# Binder changes against a Nocardia ATP-binding protein

The target is an ATP-binding protein from Nocardia.

Target sequence: MRVITCAFGAPATETTTVAVRIPADARHLALIRAMTDTVCLVADVPFDAAADIRLAINEAATMLLVGAAPGSVLGCAFTYGADRMSVRVDSVAAFGDEVPEGDPLSWELVRMLTSSLSISRDPFDSEIGGYPTVIEFSWERGPFDDT

Starting minibinder: SENITLTIEKGGREKVFTLEEIKKVVDEEESDFLYKGLEALKDSNISEPDDEIRLHFIFLALDRDFF

Computed backbone of the complex, before any changes:
Amino acid sequence: MRVITCAFGAPATETTTVAVRIPADARHLALIRAMTDTVCLVADVPFDAAADIRLAINEAATMLLVGAAPGSVLGCAFTYGADRMSVRVDSVAAFGDEVPEGDPLSWELVRMLTSSLSISRDPFDSEIGGYPTVIEFSWERGPFDDT
Amino acid sequence: SENITLTIEKGGREKVFTLEEIKKVVDEEESDFLYKGLEALKDSNISEPDDEIRLHFIFLALDRDFF
């Protein structure tokens, strides 16, 4: 049995963040997907978990692109360690709707496939010309998911 | 629509790479993997339609000892 280094008791000594910032344009979604695959490989994420993360990122990035202010930037950041991956996708929304519109069934699926999911939108920021918007989710290696 | 940056942070150290800097790093690596990725980049001129080349950039950046 592997020695349990629980997330709440684990040292936070070995996390890596890899992030990309790109123009908010659907032409770059394939780069986001390629980055997801690369990071999951480097982080030794199991195949089925990587597929879940890929789905979640595709939904999040697509949603943020739909509402993105013209000329804005889409950010995607992966933070990973031995037992956890956190993803943050962000953009500047053109409209101040309370949360990005999306297919409710797709978001419920993302919530079921990830350890957490949060979606937030800040008030209009005149310096950036829109509403800062963030989608975050995570995946955690199970207590007995011993690879 | 070419303002792409890659950021790598580990152990409190952070490095930010522009597309131009990534191309320079790839040009300076002599490994078989980096050479193959570099050839793909030069042939494709890292633009909108060649997202597989960006995978090679990501691998090259992560494989370097930036940490």

Every structure and binding outcome here is computed, and none comes from a measurement.

## Round 1

Would the binder changes K10Y and F59Q be expected to mature affinity?

Prediction: No, they erode it. Binder Lys10, on the first strand, only grazes target Glu14, Thr15 and Thr16, while binder Phe59, on the third helix, rests against target Thr38 and Leu41. The variant cannot be placed reliably, so lost hydrophobic packing is only a possible cause. The starting design remains the reference, the best so far.

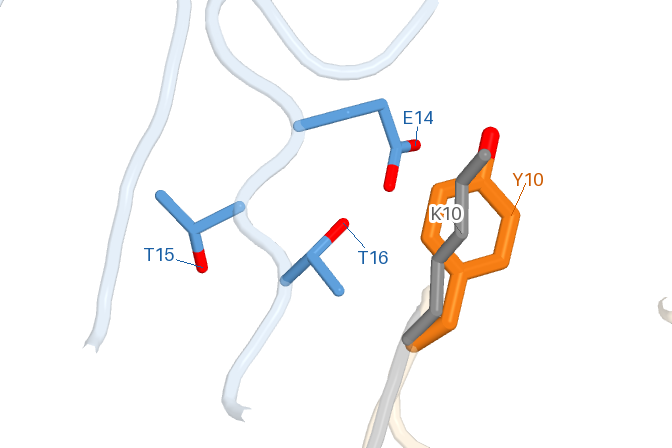
K10Y beside target Glu14, Thr15 and Thr16, with the old side chain gray, the new one orange and target residues blue. Each close-up shows one of several predicted models, with close polar atoms joined by dashes; the discussion ignores those that don't recur across predictions.

## Round 2

Would ordering T5W with I58M give me a better predicted binder?

Prediction: No, a worse one. Binder Thr5 forms a backbone hydrogen bond with target Arg21, and binder Ile58 lies against target Met35 and Thr38. No trustworthy pose emerges to show which change is responsible.

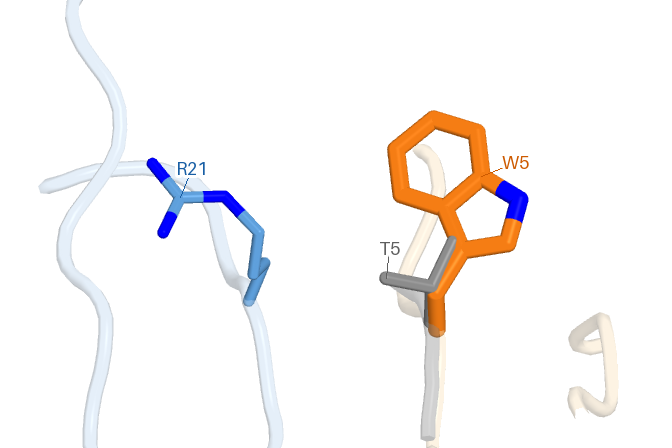
T5W beside target Arg21.

## Round 3

If I introduce I46Y, does modelled binding go down?

Prediction: No, it goes up sharply. In a binder loop, Ile46 has no steady contact, whereas tyrosine reaches target Arg27, His28, Ala30 and Leu31 and hydrogen-bonds to His28. A broad ring with a polar tip plausibly suits this partly polar helical patch. The pose also shifts: binder His56 meets target Leu41, and binder Glu52 gains a salt bridge to target Arg54, though it nears the target's like-charged Asp37. I46Y enters the reference.

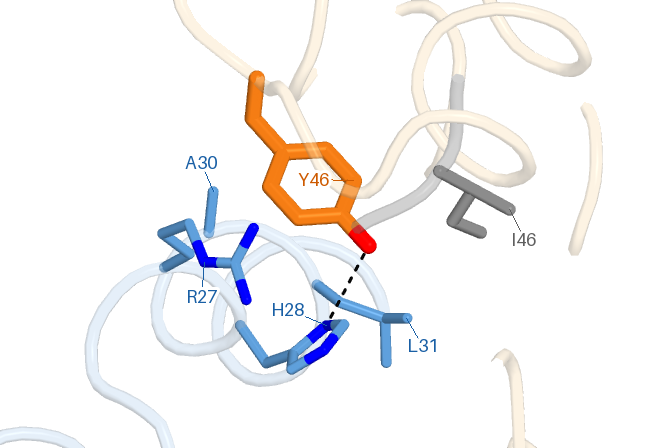
I46Y with target Arg27, His28, Ala30 and Leu31, the old binder overlaid on the new pose.

## Round 4

Is the E2I and S44G variant expected to lose affinity?

Prediction: No, it gains affinity. Binder Glu2 has no lasting contact, but isoleucine settles against target His28. Binder loop position 44 skims target Arg27 and His28 both before and after. Binder Ile4 also trades target Leu31 for Val20. The new nonpolar packing may help, although neither change is tested alone. Both carry forward.

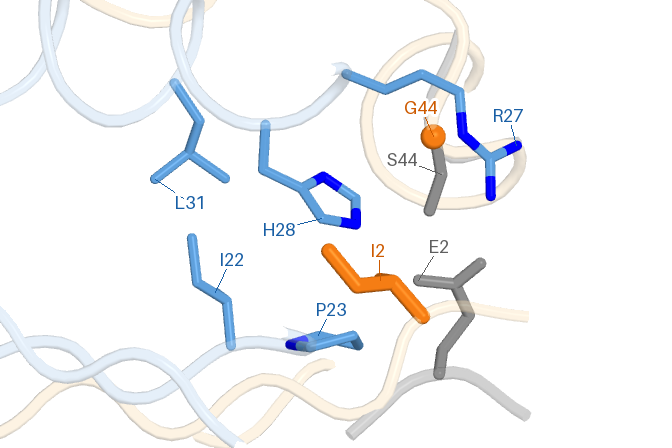
E2I and S44G with target Ile22, Pro23, Arg27, His28 and Leu31.

## Round 5

How does I2Y change predicted affinity?

Prediction: It probably leaves it unchanged. Tyrosine keeps the binder's contact with target His28 and adds target Pro23, yet the larger ring brings no evident benefit. The reference keeps Ile2.

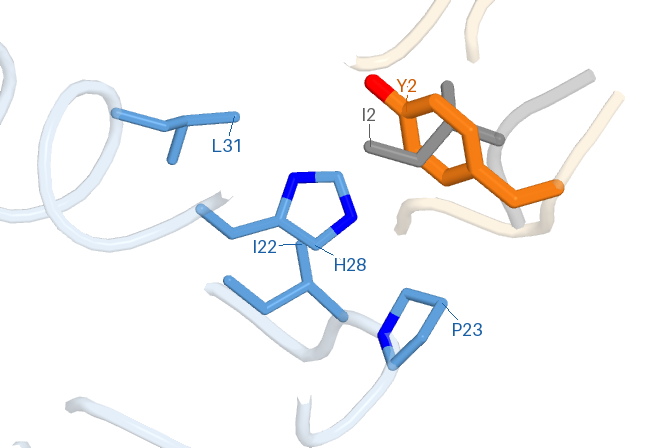
I2Y with target Ile22, Pro23, His28 and Leu31.

## Round 6

Would I8V with Y46F count as affinity-maturing in the model?

Prediction: No, the pair erodes affinity. Binder position 8 still touches target Val18, with a smaller side chain. Binder Phe46 retains target His28 and Ala30 and adds Leu31, but loses Arg27 and the hydrogen bond to His28. The missing hydroxyl, the shorter valine or both could be responsible.

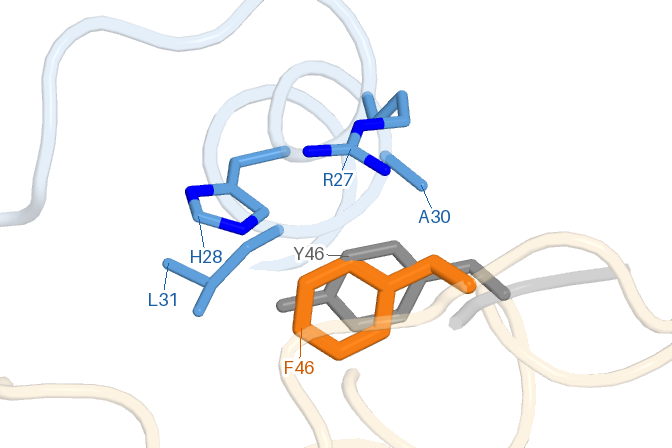
Y46F with target Arg27, His28, Ala30 and Leu31.

## Round 7

Should I expect a better binder if I order L6I with F67N?

Prediction: Yes, a better one. Binder Leu6 only brushes the target, whereas Ile6 fits against target Val20 and Met35. Binder Tyr46 also regains target Leu31. Binder position 67 makes no steady contact either way, so the strand-favoring, beta-branched isoleucine is a plausible but unproven explanation. Both changes join the reference.

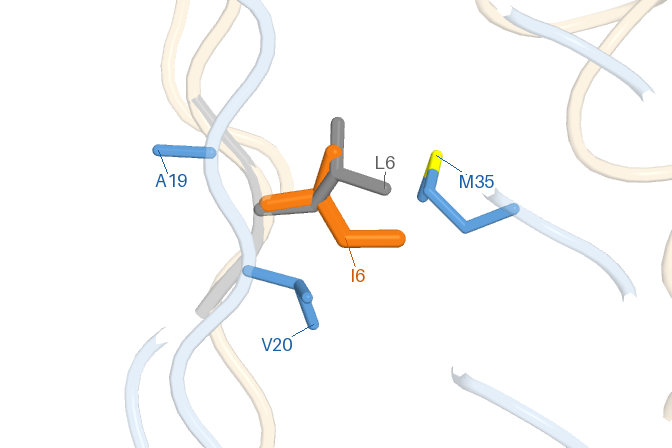
L6I with target Ala19, Val20 and Met35.

## Round 8

If I introduce G44L and L60S, does computed binding go down?

Prediction: Yes, it drops steeply. Binder Leu60 covers target Thr38 and Leu41, while the small, polar serine hardly reaches Thr38. Binder Leu44 now contacts target His28, and binder Ile2 moves from that histidine to target Val73. Lost helix packing and loop crowding may both contribute.

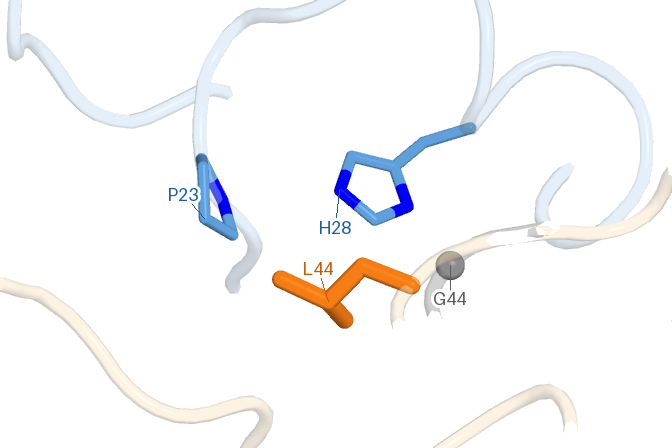
G44L with target Pro23 and His28.

## Round 9

Does the E9M and E52F variant lose predicted affinity?

Prediction: Yes, affinity is lost. Binder position 9 keeps its backbone hydrogen bond to target Thr17. Binder Phe52 lies against target Arg33, Ala34 and Asp37, but cannot form glutamate's salt bridges to target Arg33 and Arg54. Losing them may outweigh any relief of repulsion from Asp37.

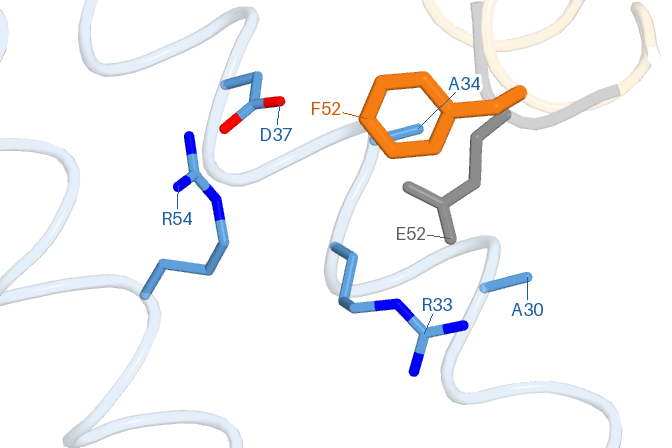
E52F with target Ala30, Arg33, Ala34, Asp37 and Arg54.

## Round 10

How do Y46I and F59I change modelled affinity?

Prediction: They probably lower it. Binder Ile46 keeps target His28 and Ala30 but gives up Arg27, Leu31 and the hydrogen bond. Binder Ile59 holds target Ala34, Met35 and Thr38 but, unlike phenylalanine, misses Leu31. Both aromatic rings seem to offer reach that isoleucine lacks.

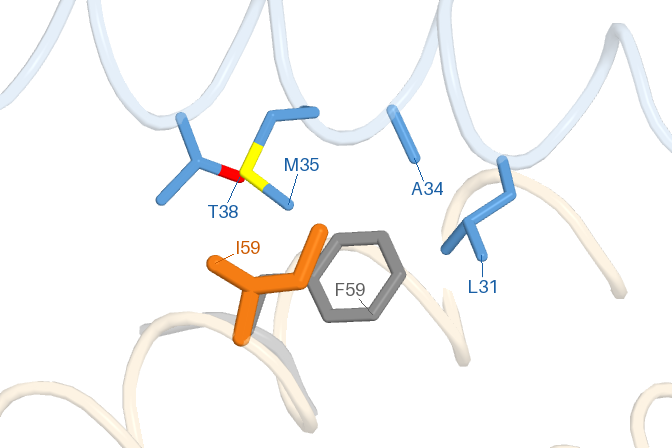
F59I with target Leu31, Ala34, Met35 and Thr38.

## Round 11

Would E52R with F59Y be predicted to mature affinity?

Prediction: No, affinity erodes. Binder Arg52 pairs with target Asp37 at the expense of the bridges to target Arg33 and Arg54. Binder Tyr59 leaves target Leu31 and Ala34 for Val18, and binder Ile6 loses its packing. The charge reversal could be costly, as could a hydroxyl in a largely nonpolar site.

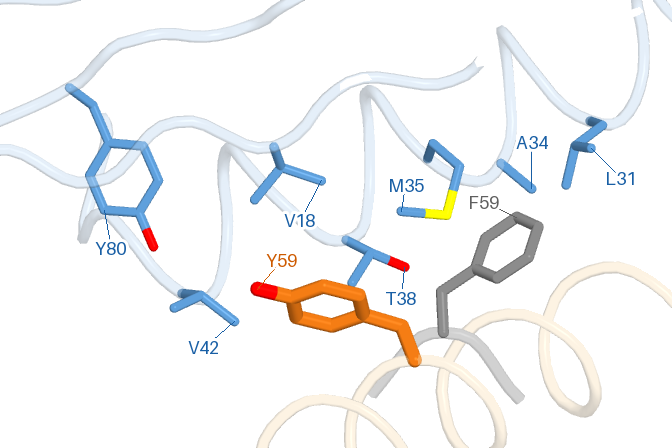
F59Y with target residues including Val18, Leu31, Ala34, Met35 and Thr38.

## Round 12

Would ordering Y46I with H56F give me a better predicted binder?

Prediction: No, a worse one. Binder Ile46 touches only target Ala30 and Leu31, losing Arg27 and His28. Binder His56 lies against target Asp37 and hydrogen-bonds to Thr38, whereas phenylalanine meets target Thr38 and Leu41 without those bonds. Round 3 makes the loss of tyrosine a likely contributor.

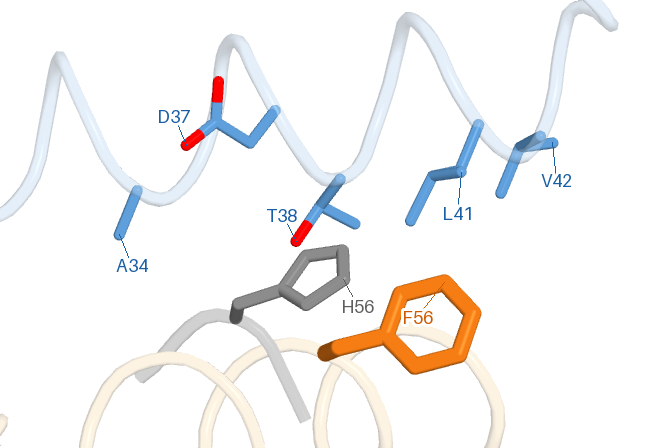
H56F with target Ala34, Asp37, Thr38, Leu41 and Val42.

## Round 13

If I introduce L55F and F59D, is binding expected to fall?

Prediction: Yes, by a large margin. Binder Asp59 abandons target Leu31, Ala34, Met35 and Thr38 for Val42. Binder Phe55 spreads over all four, where leucine covers only the first two, and binder Ile8 loses target Val18. A charge probably suits this hydrophobic patch poorly, though extra bulk at position 55 may also disturb the fit.

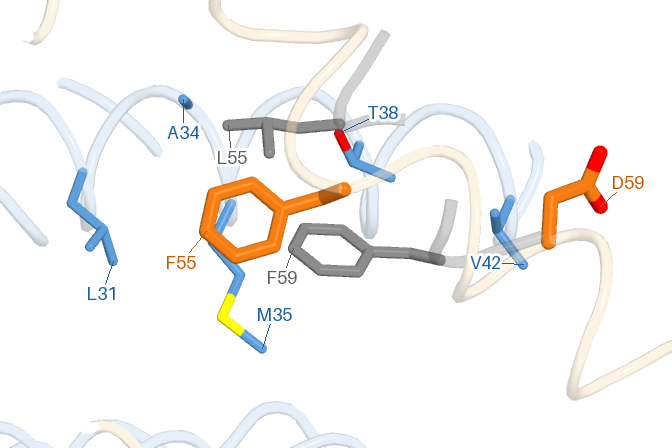
L55F and F59D with target Leu31, Ala34, Met35, Thr38 and Val42, the old binder overlaid on the new pose.

## Round 14

Does the S1M and E30G variant lose computed affinity?

Prediction: No, affinity is preserved. Neither binder loop position engages the target consistently, before or after, which fits the neutral result. The reference stays as it is.

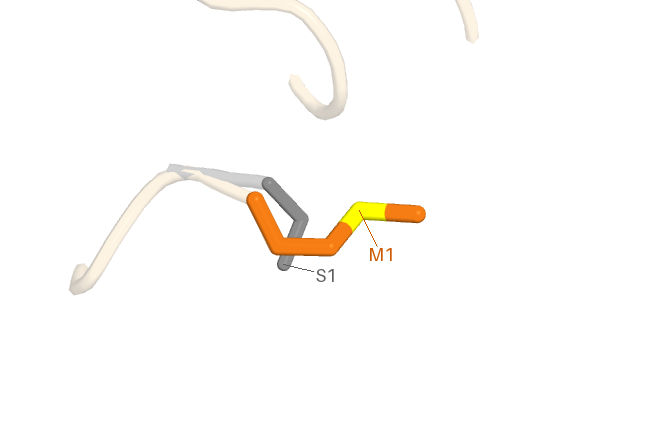
S1M, with no target residue near enough to draw.

## Round 15

How does T7D change predicted affinity?

Prediction: It probably makes no difference. Binder position 7 hydrogen-bonds to target Ala19 through its backbone, which aspartate also does. That likely explains the tolerance, and the reference keeps Thr7.

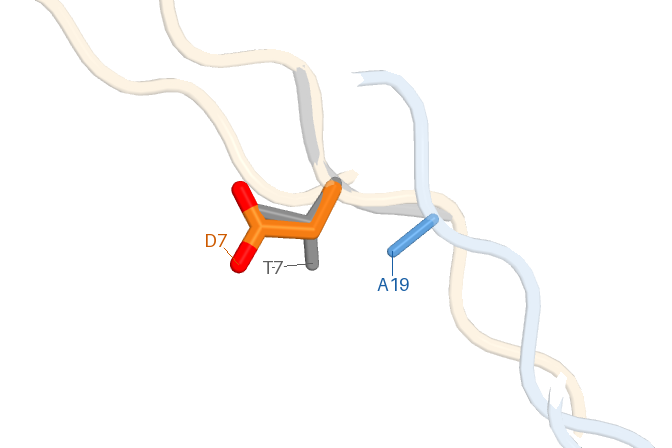
T7D beside target Ala19.

## Round 16

Would I8V with L41F be expected to mature affinity?

Prediction: No, the pair weakens it. Binder Val8 still meets target Val18, and Phe41, on the binder's second helix, turns a glancing contact with target Leu31 into a fuller one. The contacts do not explain the decline. I8V also appears in round 6, but never alone.

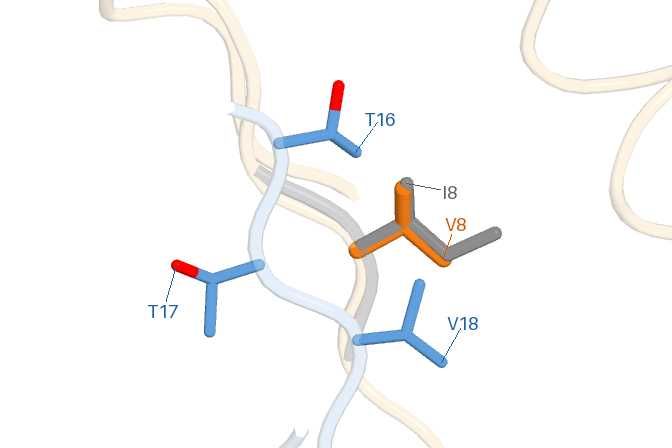
I8V with target Thr16, Thr17 and Val18.

## Round 17

Should I expect a better binder from V16I with H56F?

Prediction: No, an equivalent one. Binder position 16 stays off the interface. Binder Phe56 loses histidine's side-chain hydrogen bonds but keeps target Asp37 and Thr38, including a backbone bond to the latter, and adds Leu41. The added packing may compensate, which further implicates Y46I in round 12. Neither change is kept.

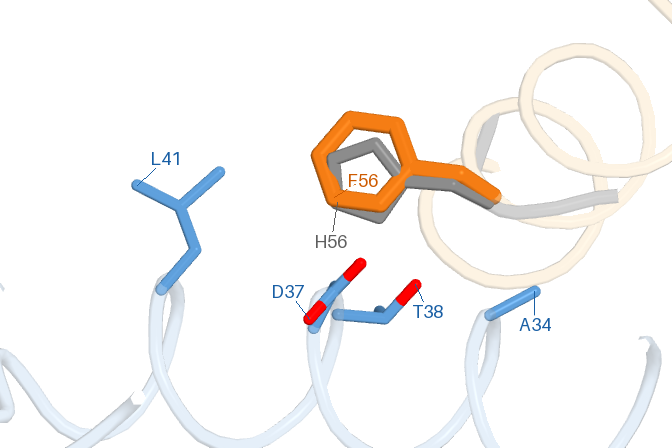
H56F with target Ala34, Asp37, Thr38 and Leu41.

## What this target wants from a binder

The best design comes from round 7 and carries E2I, L6I, S44G, I46Y and F67N. It is predicted to bind far better than the start, with a confidently modelled interface.

Final sequence: SINITITIEKGGREKVFTLEEIKKVVDEEESDFLYKGLEALKDGNYSEPDDEIRLHFIFLALDRDFN

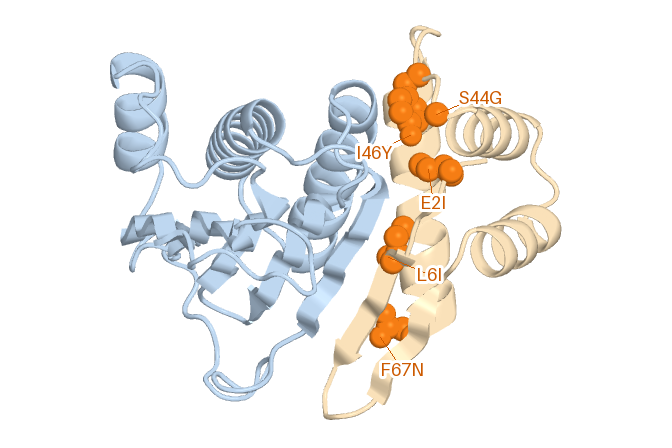
The final complex, with the target pale blue, the binder pale orange and side chains that differ from the start as orange spheres.

The predictions favor a binder strand whose positions 5, 7 and 9 pair through the backbone with target Arg21, Ala19 and Thr17. Binder isoleucines at 4, 6 and 8 cover target Ile22, Val20 and Val18. Around target His28, the clearest preference is for tyrosine at binder position 46, with isoleucine or tyrosine at 2.

On the binder's third helix, they favor glutamate at 52 facing target Arg33 and Arg54, and hydrophobic Leu55, Phe59 and Leu60 along the target helix from Leu31 to Leu41. Binder position 56 appears to accept histidine or phenylalanine.

Judging mostly from paired changes, the predictions argue against replacing binder Tyr46, Glu52 or Phe59, or shortening Ile8. They most disfavor a charged or small polar residue at 59 or 60 combined with added bulk elsewhere in the interface, as in F59D with L55F and L60S with G44L.